# Shaping a minibinder for a Bacillales LpdD-like protein

The binder covers a patch of leucines and valines on two helices and a neighbouring strand, bordered by charged side chains and loops. This surface belongs to the target, an LpdD-like chaperone-like domain-containing protein from Bacillales. All structures and changes in binding described here are computed predictions, not measurements.

Target sequence: MSIRPIRIRLRAVPMGDDLALLISGGREHIGAVATAYREGDGVKVETHVLPGHREGELAAETARLAALSLNCTVTVAMGIHQDEATREEIDHIVGTVRRLVEKELGRRGFRDAESRS

Starting binder, 66 residues: STPRDEREERIIRMMAVKAVMAQDIPALEVTLALAEEKNRAKPSSDVKFIINTIKEMIEKQKERQQ

The binder meets the target with its first and third helices. From helix 1, Val17, Val20 and Met21 gather around target Leu65. From helix 3, Phe49, Ile50, Thr53 and Met57 surround target Leu68. Each candidate is built on the current lead, initially this starting design.

1. With Ile50 changed to Lys and Thr53 to Tyr, the complex is predicted to be far less stable. Both original residues rest against target Leu68, and Thr53 also meets target Val43 and Arg64. The candidate cannot be placed reliably, so its contacts are unknown. A charge beside leucine or a large ring in a threonine's space could each be responsible.

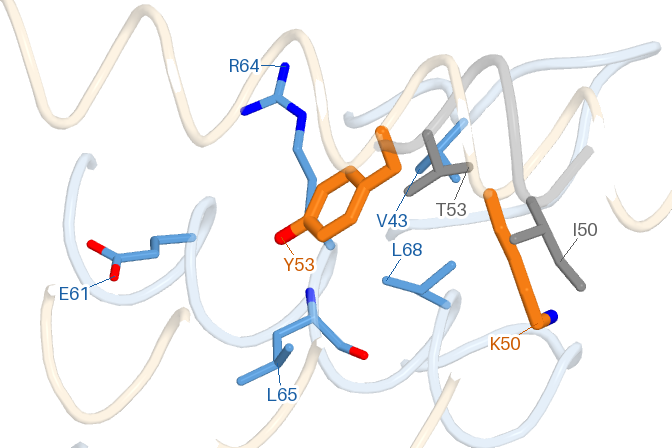
Thr53 to Tyr and Ile50 to Lys near target Val43, Arg64 and Leu68, with old side chains gray, new ones orange and target residues blue. Throughout, dashed lines are the polar contacts of just the one model drawn; the text counts only contacts that most of the models share.

2. In simulations, the candidate with Ala16 to Phe and Phe49 to Ile is predicted to bind far less favorably than the current lead. Ala16 only grazes target Leu68, while Phe49 lies against target Arg38, Gly42, Val43 and Leu68. No dependable arrangement emerges. The pair may add bulk where there is little room while removing a ring that fits.

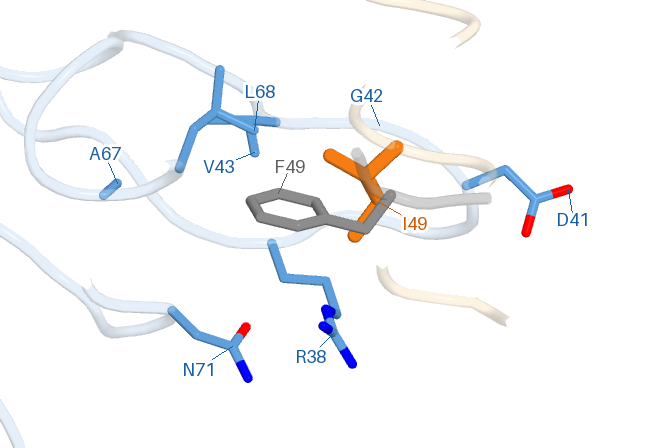
Phe49 to Ile among target Arg38, Gly42, Val43 and Leu68.

3. Changing Phe49 to Asp and binder Arg64 to Glu leaves a far weaker predicted binder. The first change removes a broad nonpolar surface. The second puts an acid where arginine forms a salt bridge with target Glu61, inviting repulsion. Either could hurt, though the new complex is too uncertain to inspect.

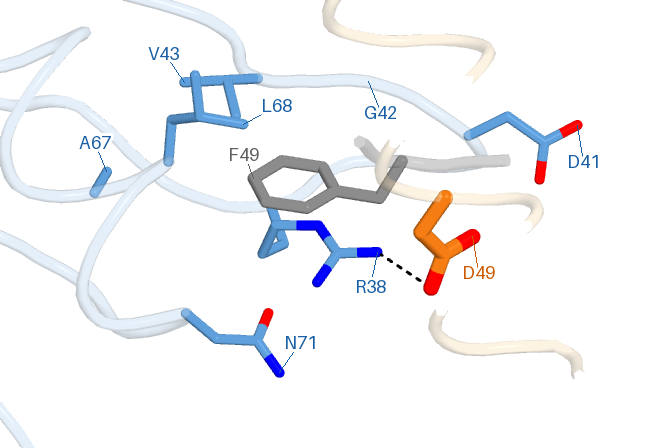
Phe49 to Asp beside target Arg38, Gly42, Val43 and Leu68.

4. If Pro26 changes to Ala, the complex is expected to be far more stable. Neither residue makes a lasting target contact from this position in helix 2, so contacts do not explain the gain. Alanine favors helices and may help the binder hold its shape. This candidate becomes the current lead.

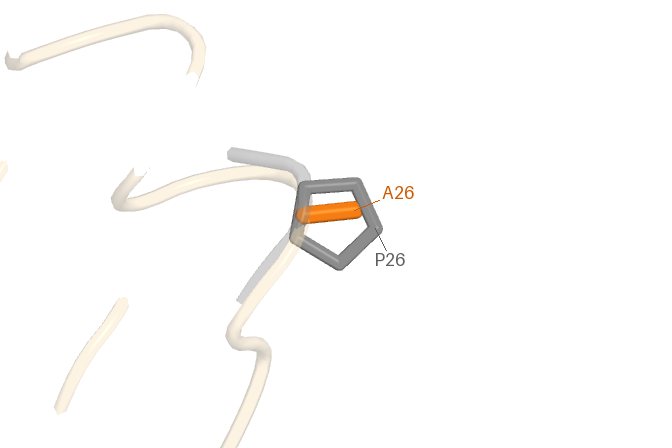
Pro26 to Ala, with no target residue close enough to draw.

5. The candidate with Gln23 to His and Ile50 to Leu is modelled to bind far less favorably than the current lead. Gln23, in a loop, just brushes target Arg98, and Ile50 sits against target Leu68. The replacements have no trustworthy placement. Leucine preserves nonpolar character but branches differently, which might matter, although the histidine could equally be the cause.

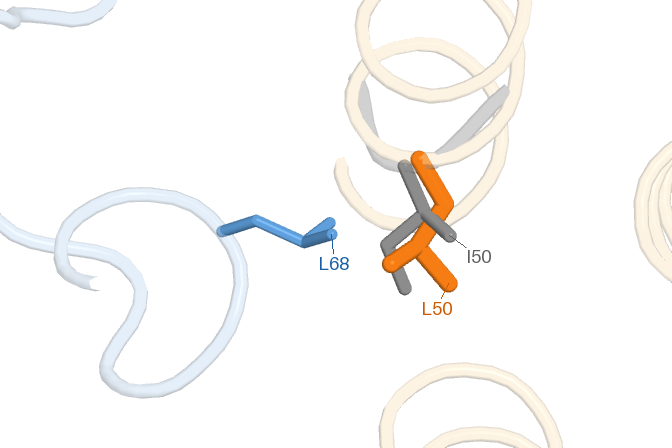
Ile50 to Leu next to target Leu68.

6. Asp46 to Gln with Phe49 to Gly makes for much weaker predicted binding. In the current lead both residues engage target Arg38, one through a salt bridge and the other through packing. Glutamine lacks the charge, and glycine removes the ring and may loosen helix 3. No reliable complex is available to check these ideas.

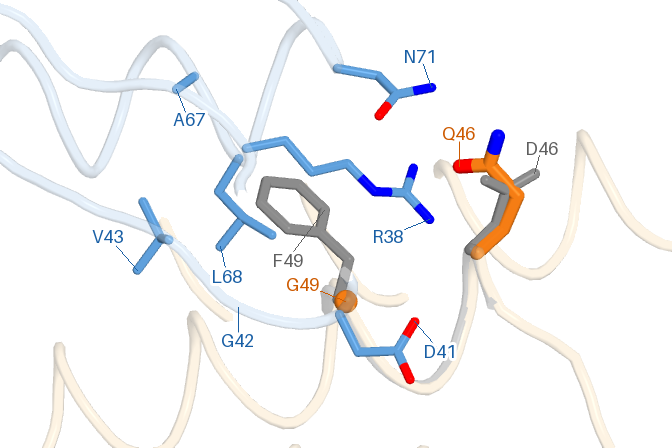
Phe49 to Gly and Asp46 to Gln, overlaid on the earlier design's pose, near target Arg38, Val43 and Leu68.

7. With Lys18 changed to Arg, the predicted complex is about as stable as before. Both side chains reach from helix 1 only far enough to skim target Glu102. Exchanging one positive group for another at so marginal a contact seems to matter little, and the current lead keeps its lysine.

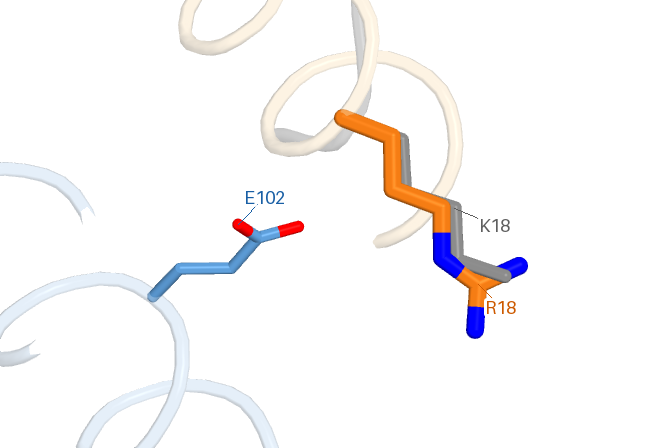
Lys18 to Arg near target Glu102.

8. The candidate with Ala27 to Gly and Asp46 to Asn is predicted to bind less favorably than the current lead. The salt bridge from position 46 to target Arg38 becomes a hydrogen bond, and binder Ser45 loses its hydrogen bond to target Asp41. Position 27 has no steady contact either way, but glycine may destabilize helix 2, so the cost could come from either change.

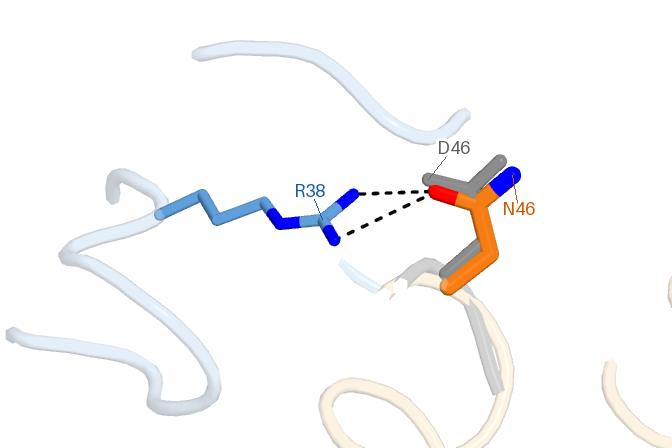
Asp46 to Asn beside target Arg38.

9. Asp46 to Asn with Glu56 to Asp yields a stronger predicted binder. Asn46 again hydrogen-bonds to target Arg38. The shorter Asp56 gives up a salt bridge to target Arg64 and now only grazes that residue and target Val43. Elsewhere, binder Arg10 and Met14 gain packing against target Phe110, and Phe49 forms a backbone hydrogen bond with target Asp41. Binder Lys60 no longer sits near the like charge of target Arg64, though some packing on target Ser69 is lost. These wider adjustments may outweigh the missing salt bridges. Both changes carry forward.

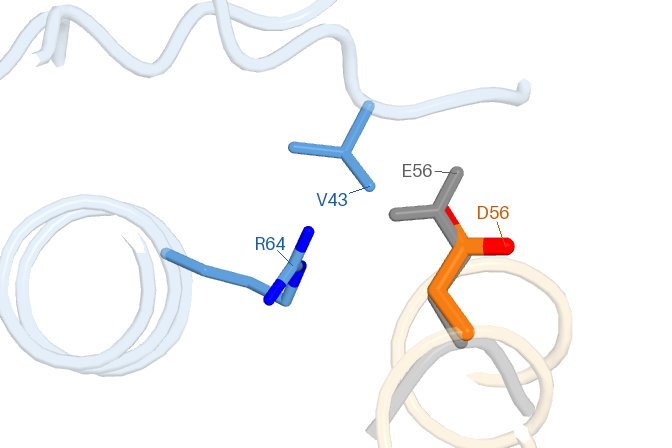
Glu56 to Asp near target Val43 and Arg64.

10. Once Val20 changes to Tyr and Ser45 to Arg, the complex is expected to be far less stable. Val20 rests on target Leu65, while Ser45 hydrogen-bonds to target Arg38 and Asp41. The candidate finds no convincing position. Tyrosine may crowd the nonpolar patch, and the new arginine may repel target Arg38.

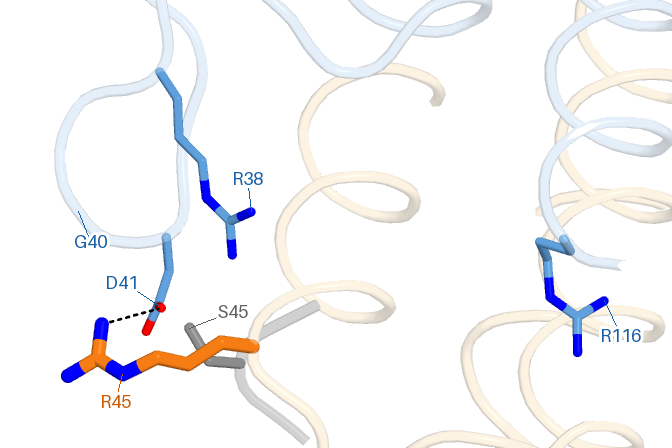
Ser45 to Arg near target Arg38, Gly40 and Asp41.

11. The candidate with Ser1 to Leu and Ala16 to Leu is computed to bind far less favorably than the current lead. Ser1 has no lasting contact, Ala16 lightly touches target Leu68, and the new contacts cannot be assigned. As in candidate 2, position 16 may lack room for a larger residue, but neither candidate tests that alone.

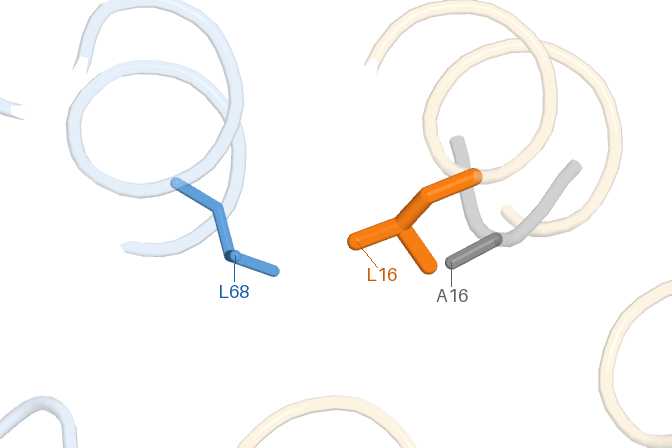
Ala16 to Leu beside target Leu68.

12. Val17 to Ala with Ile50 to Val leaves a far weaker predicted binder. Val17 spans target Leu65 and Phe110, whereas alanine reaches only Leu65. Binder Arg10 also leaves Phe110, and Met21 loses target Arg98 and Val101. Val50 packs against target Leu68, which Ile50 only brushes in the current lead, and binder Arg10 and Arg13 find other contacts. Thinner packing along helix 1 is therefore a plausible cause, though not an isolated one.

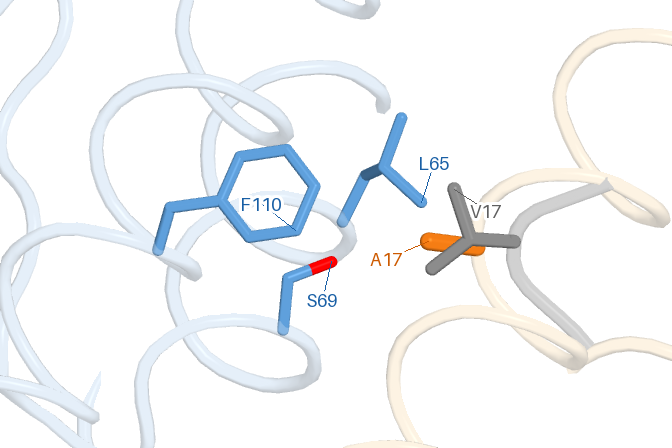
Val17 to Ala among target Leu65, Ser69 and Phe110.

13. With Glu6 changed to Asp and Phe49 to Ile, the computed complex is far less stable. Asp6 withdraws from target Asp112, which should ease repulsion. Ile49 stays against target Arg38 and Gly42 but loses target Val43 and the backbone hydrogen bond to Asp41. The whole binder shifts, and its Val17 slides from target Leu65 to Leu68 and Ser69. The flat ring may help keep the binder aligned.

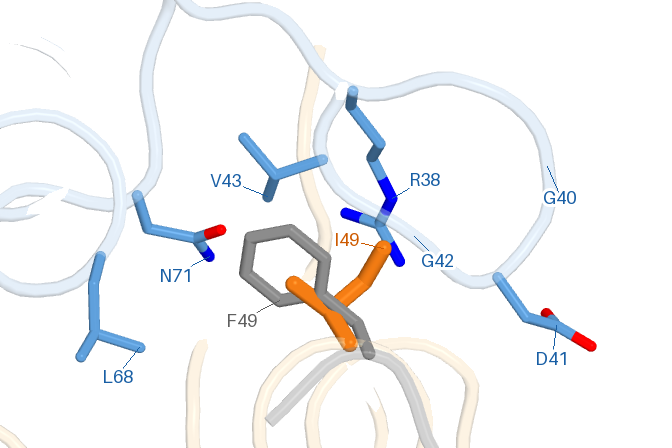
Phe49 to Ile near target Arg38, Asp41, Gly42 and Val43.

14. In simulations, the Asn52 to Gln candidate is predicted to bind far less favorably than the current lead. Asn52, in helix 3, hydrogen-bonds to the backbone of target Asp41, while glutamine instead leans on target Gly42. The amide group is the same but sits one carbon farther out, suggesting that this bond depends on exact reach.

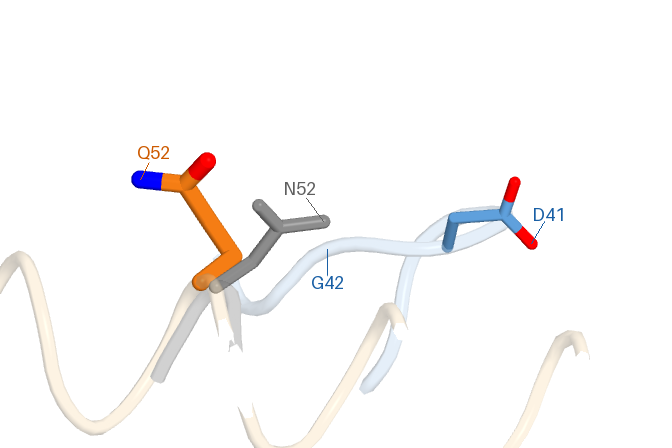
Asn52 to Gln beside target Asp41 and Gly42.

15. Glu6 to Arg with Glu36 to Gln gives a stronger predicted binder. In helix 1, Glu6 holds a negative charge near target Asp112, whereas arginine forms salt bridges with both Asp112 and Glu114. Binder Ser1 also gains a hydrogen bond to target Glu114. Position 36, in helix 2, has no steady contact before or after, so the charge reversal is the likelier explanation, though it is not tested alone. Both changes join the current lead.

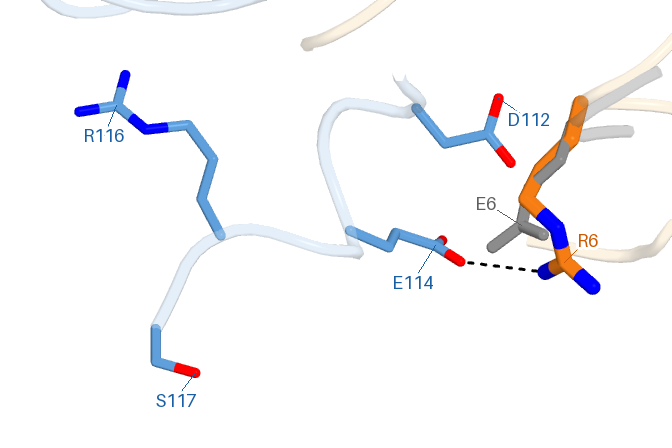
Glu6 to Arg near target Asp112, Glu114 and Arg116.

16. If Arg10 changes to Ile and Val20 to Arg, the complex is predicted to be far less stable. Arg10 lies on target Phe110 and pairs with Asp112, while Val20 fits against target Glu61 and Leu65. The candidate's placement is uncertain. Isoleucine cannot keep the salt bridge, and arginine may be too long and polar for the valine's site.

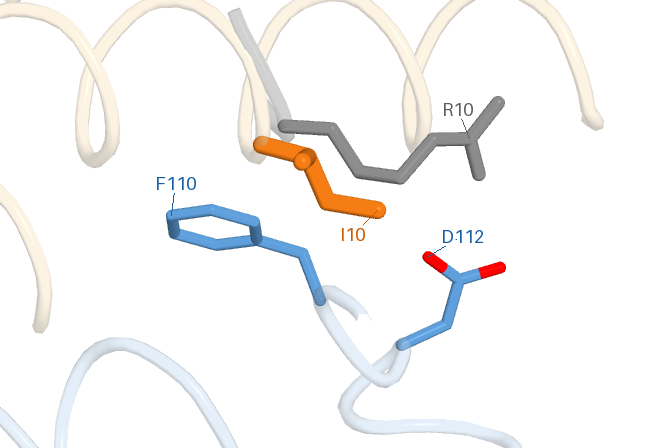
Arg10 to Ile, overlaid on the earlier design's pose, beside target Phe110 and Asp112.

17. The Val20 to Trp candidate is modelled to bind far less favorably than the current lead. Tryptophan still touches target Glu61 and Leu65, but binder Met21 loses target Val101, and binder Gln23 loses its hydrogen bond and packing with target Arg98. The large ring probably pushes its neighbours away, at a cost that a new salt bridge from binder Arg13 to target Asp112 does not repay.

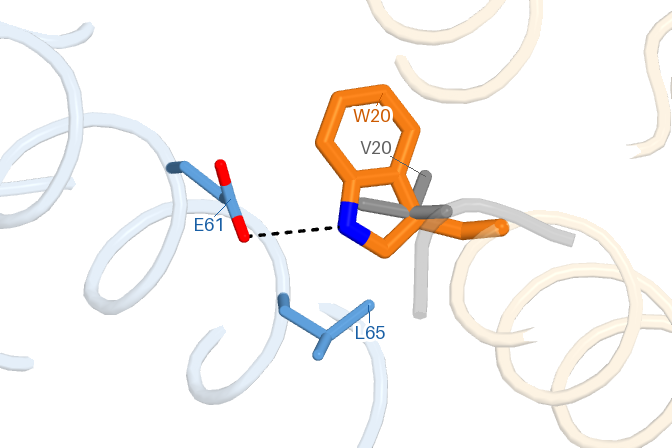
Val20 to Trp against target Glu61 and Leu65.

18. Arg10 to Tyr leaves a far weaker predicted binder. Tyrosine packs against target Gly109, Phe110 and Ala113 but offers no charge to Asp112. Binder Arg6 also leaves Asp112 and meets target Arg116, and Ser1 loses its bond to target Glu114. Extra packing apparently cannot replace this polar network, so the current lead stands.

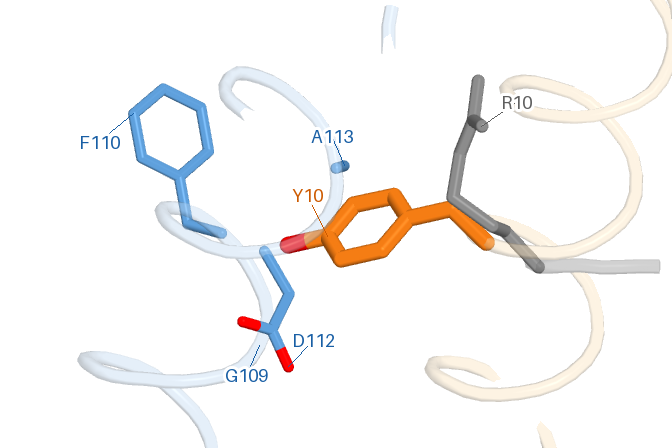
Arg10 to Tyr among target Gly109, Phe110, Asp112 and Ala113.

The best design overall is candidate 15, which carries Glu6 to Arg, Pro26 to Ala, Glu36 to Gln, Asp46 to Asn and Glu56 to Asp. It is predicted to bind far better than the start, and its interface is modelled with confidence.

Final sequence: STPRDRREERIIRMMAVKAVMAQDIAALEVTLALAQEKNRAKPSSNVKFIINTIKDMIEKQKERQQ

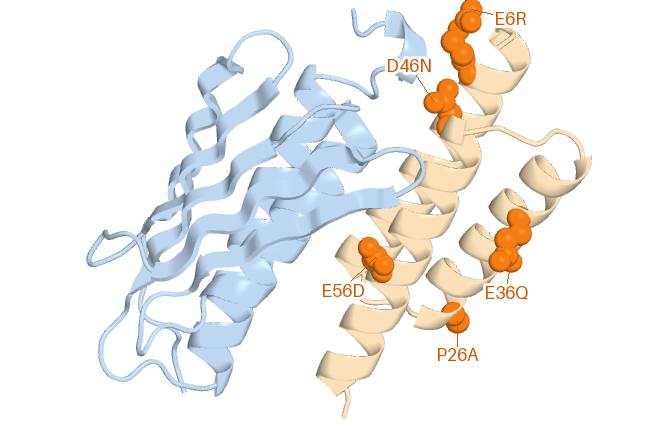
The whole final complex, with the target pale blue, the binder pale orange and side chains that differ from the start as orange spheres.

Against this target, the predictions favor a closely fitted nonpolar centre. Binder Val17, Val20 and Met21 cover target Leu65, Thr53 and Met57 cover target Leu68, and the ring of Phe49 lies against target Arg38, Gly42 and Val43. Around that centre, they favor arginines at binder positions 6 and 10 facing target Asp112, with Arg13 bonding to the target backbone. Short polar side chains at binder positions 45, 46 and 52 suit target Arg38 and Asp41. Away from the interface, alanine is preferred to proline at position 26.

The clearest things to avoid in the binder, each tested alone, are a bulky tryptophan at 20, an uncharged tyrosine at 10 and the longer amide at 52. Replacing Phe49 or Ile50, enlarging Ala16 and shrinking Val17 also look unfavorable, though that evidence comes only from paired changes.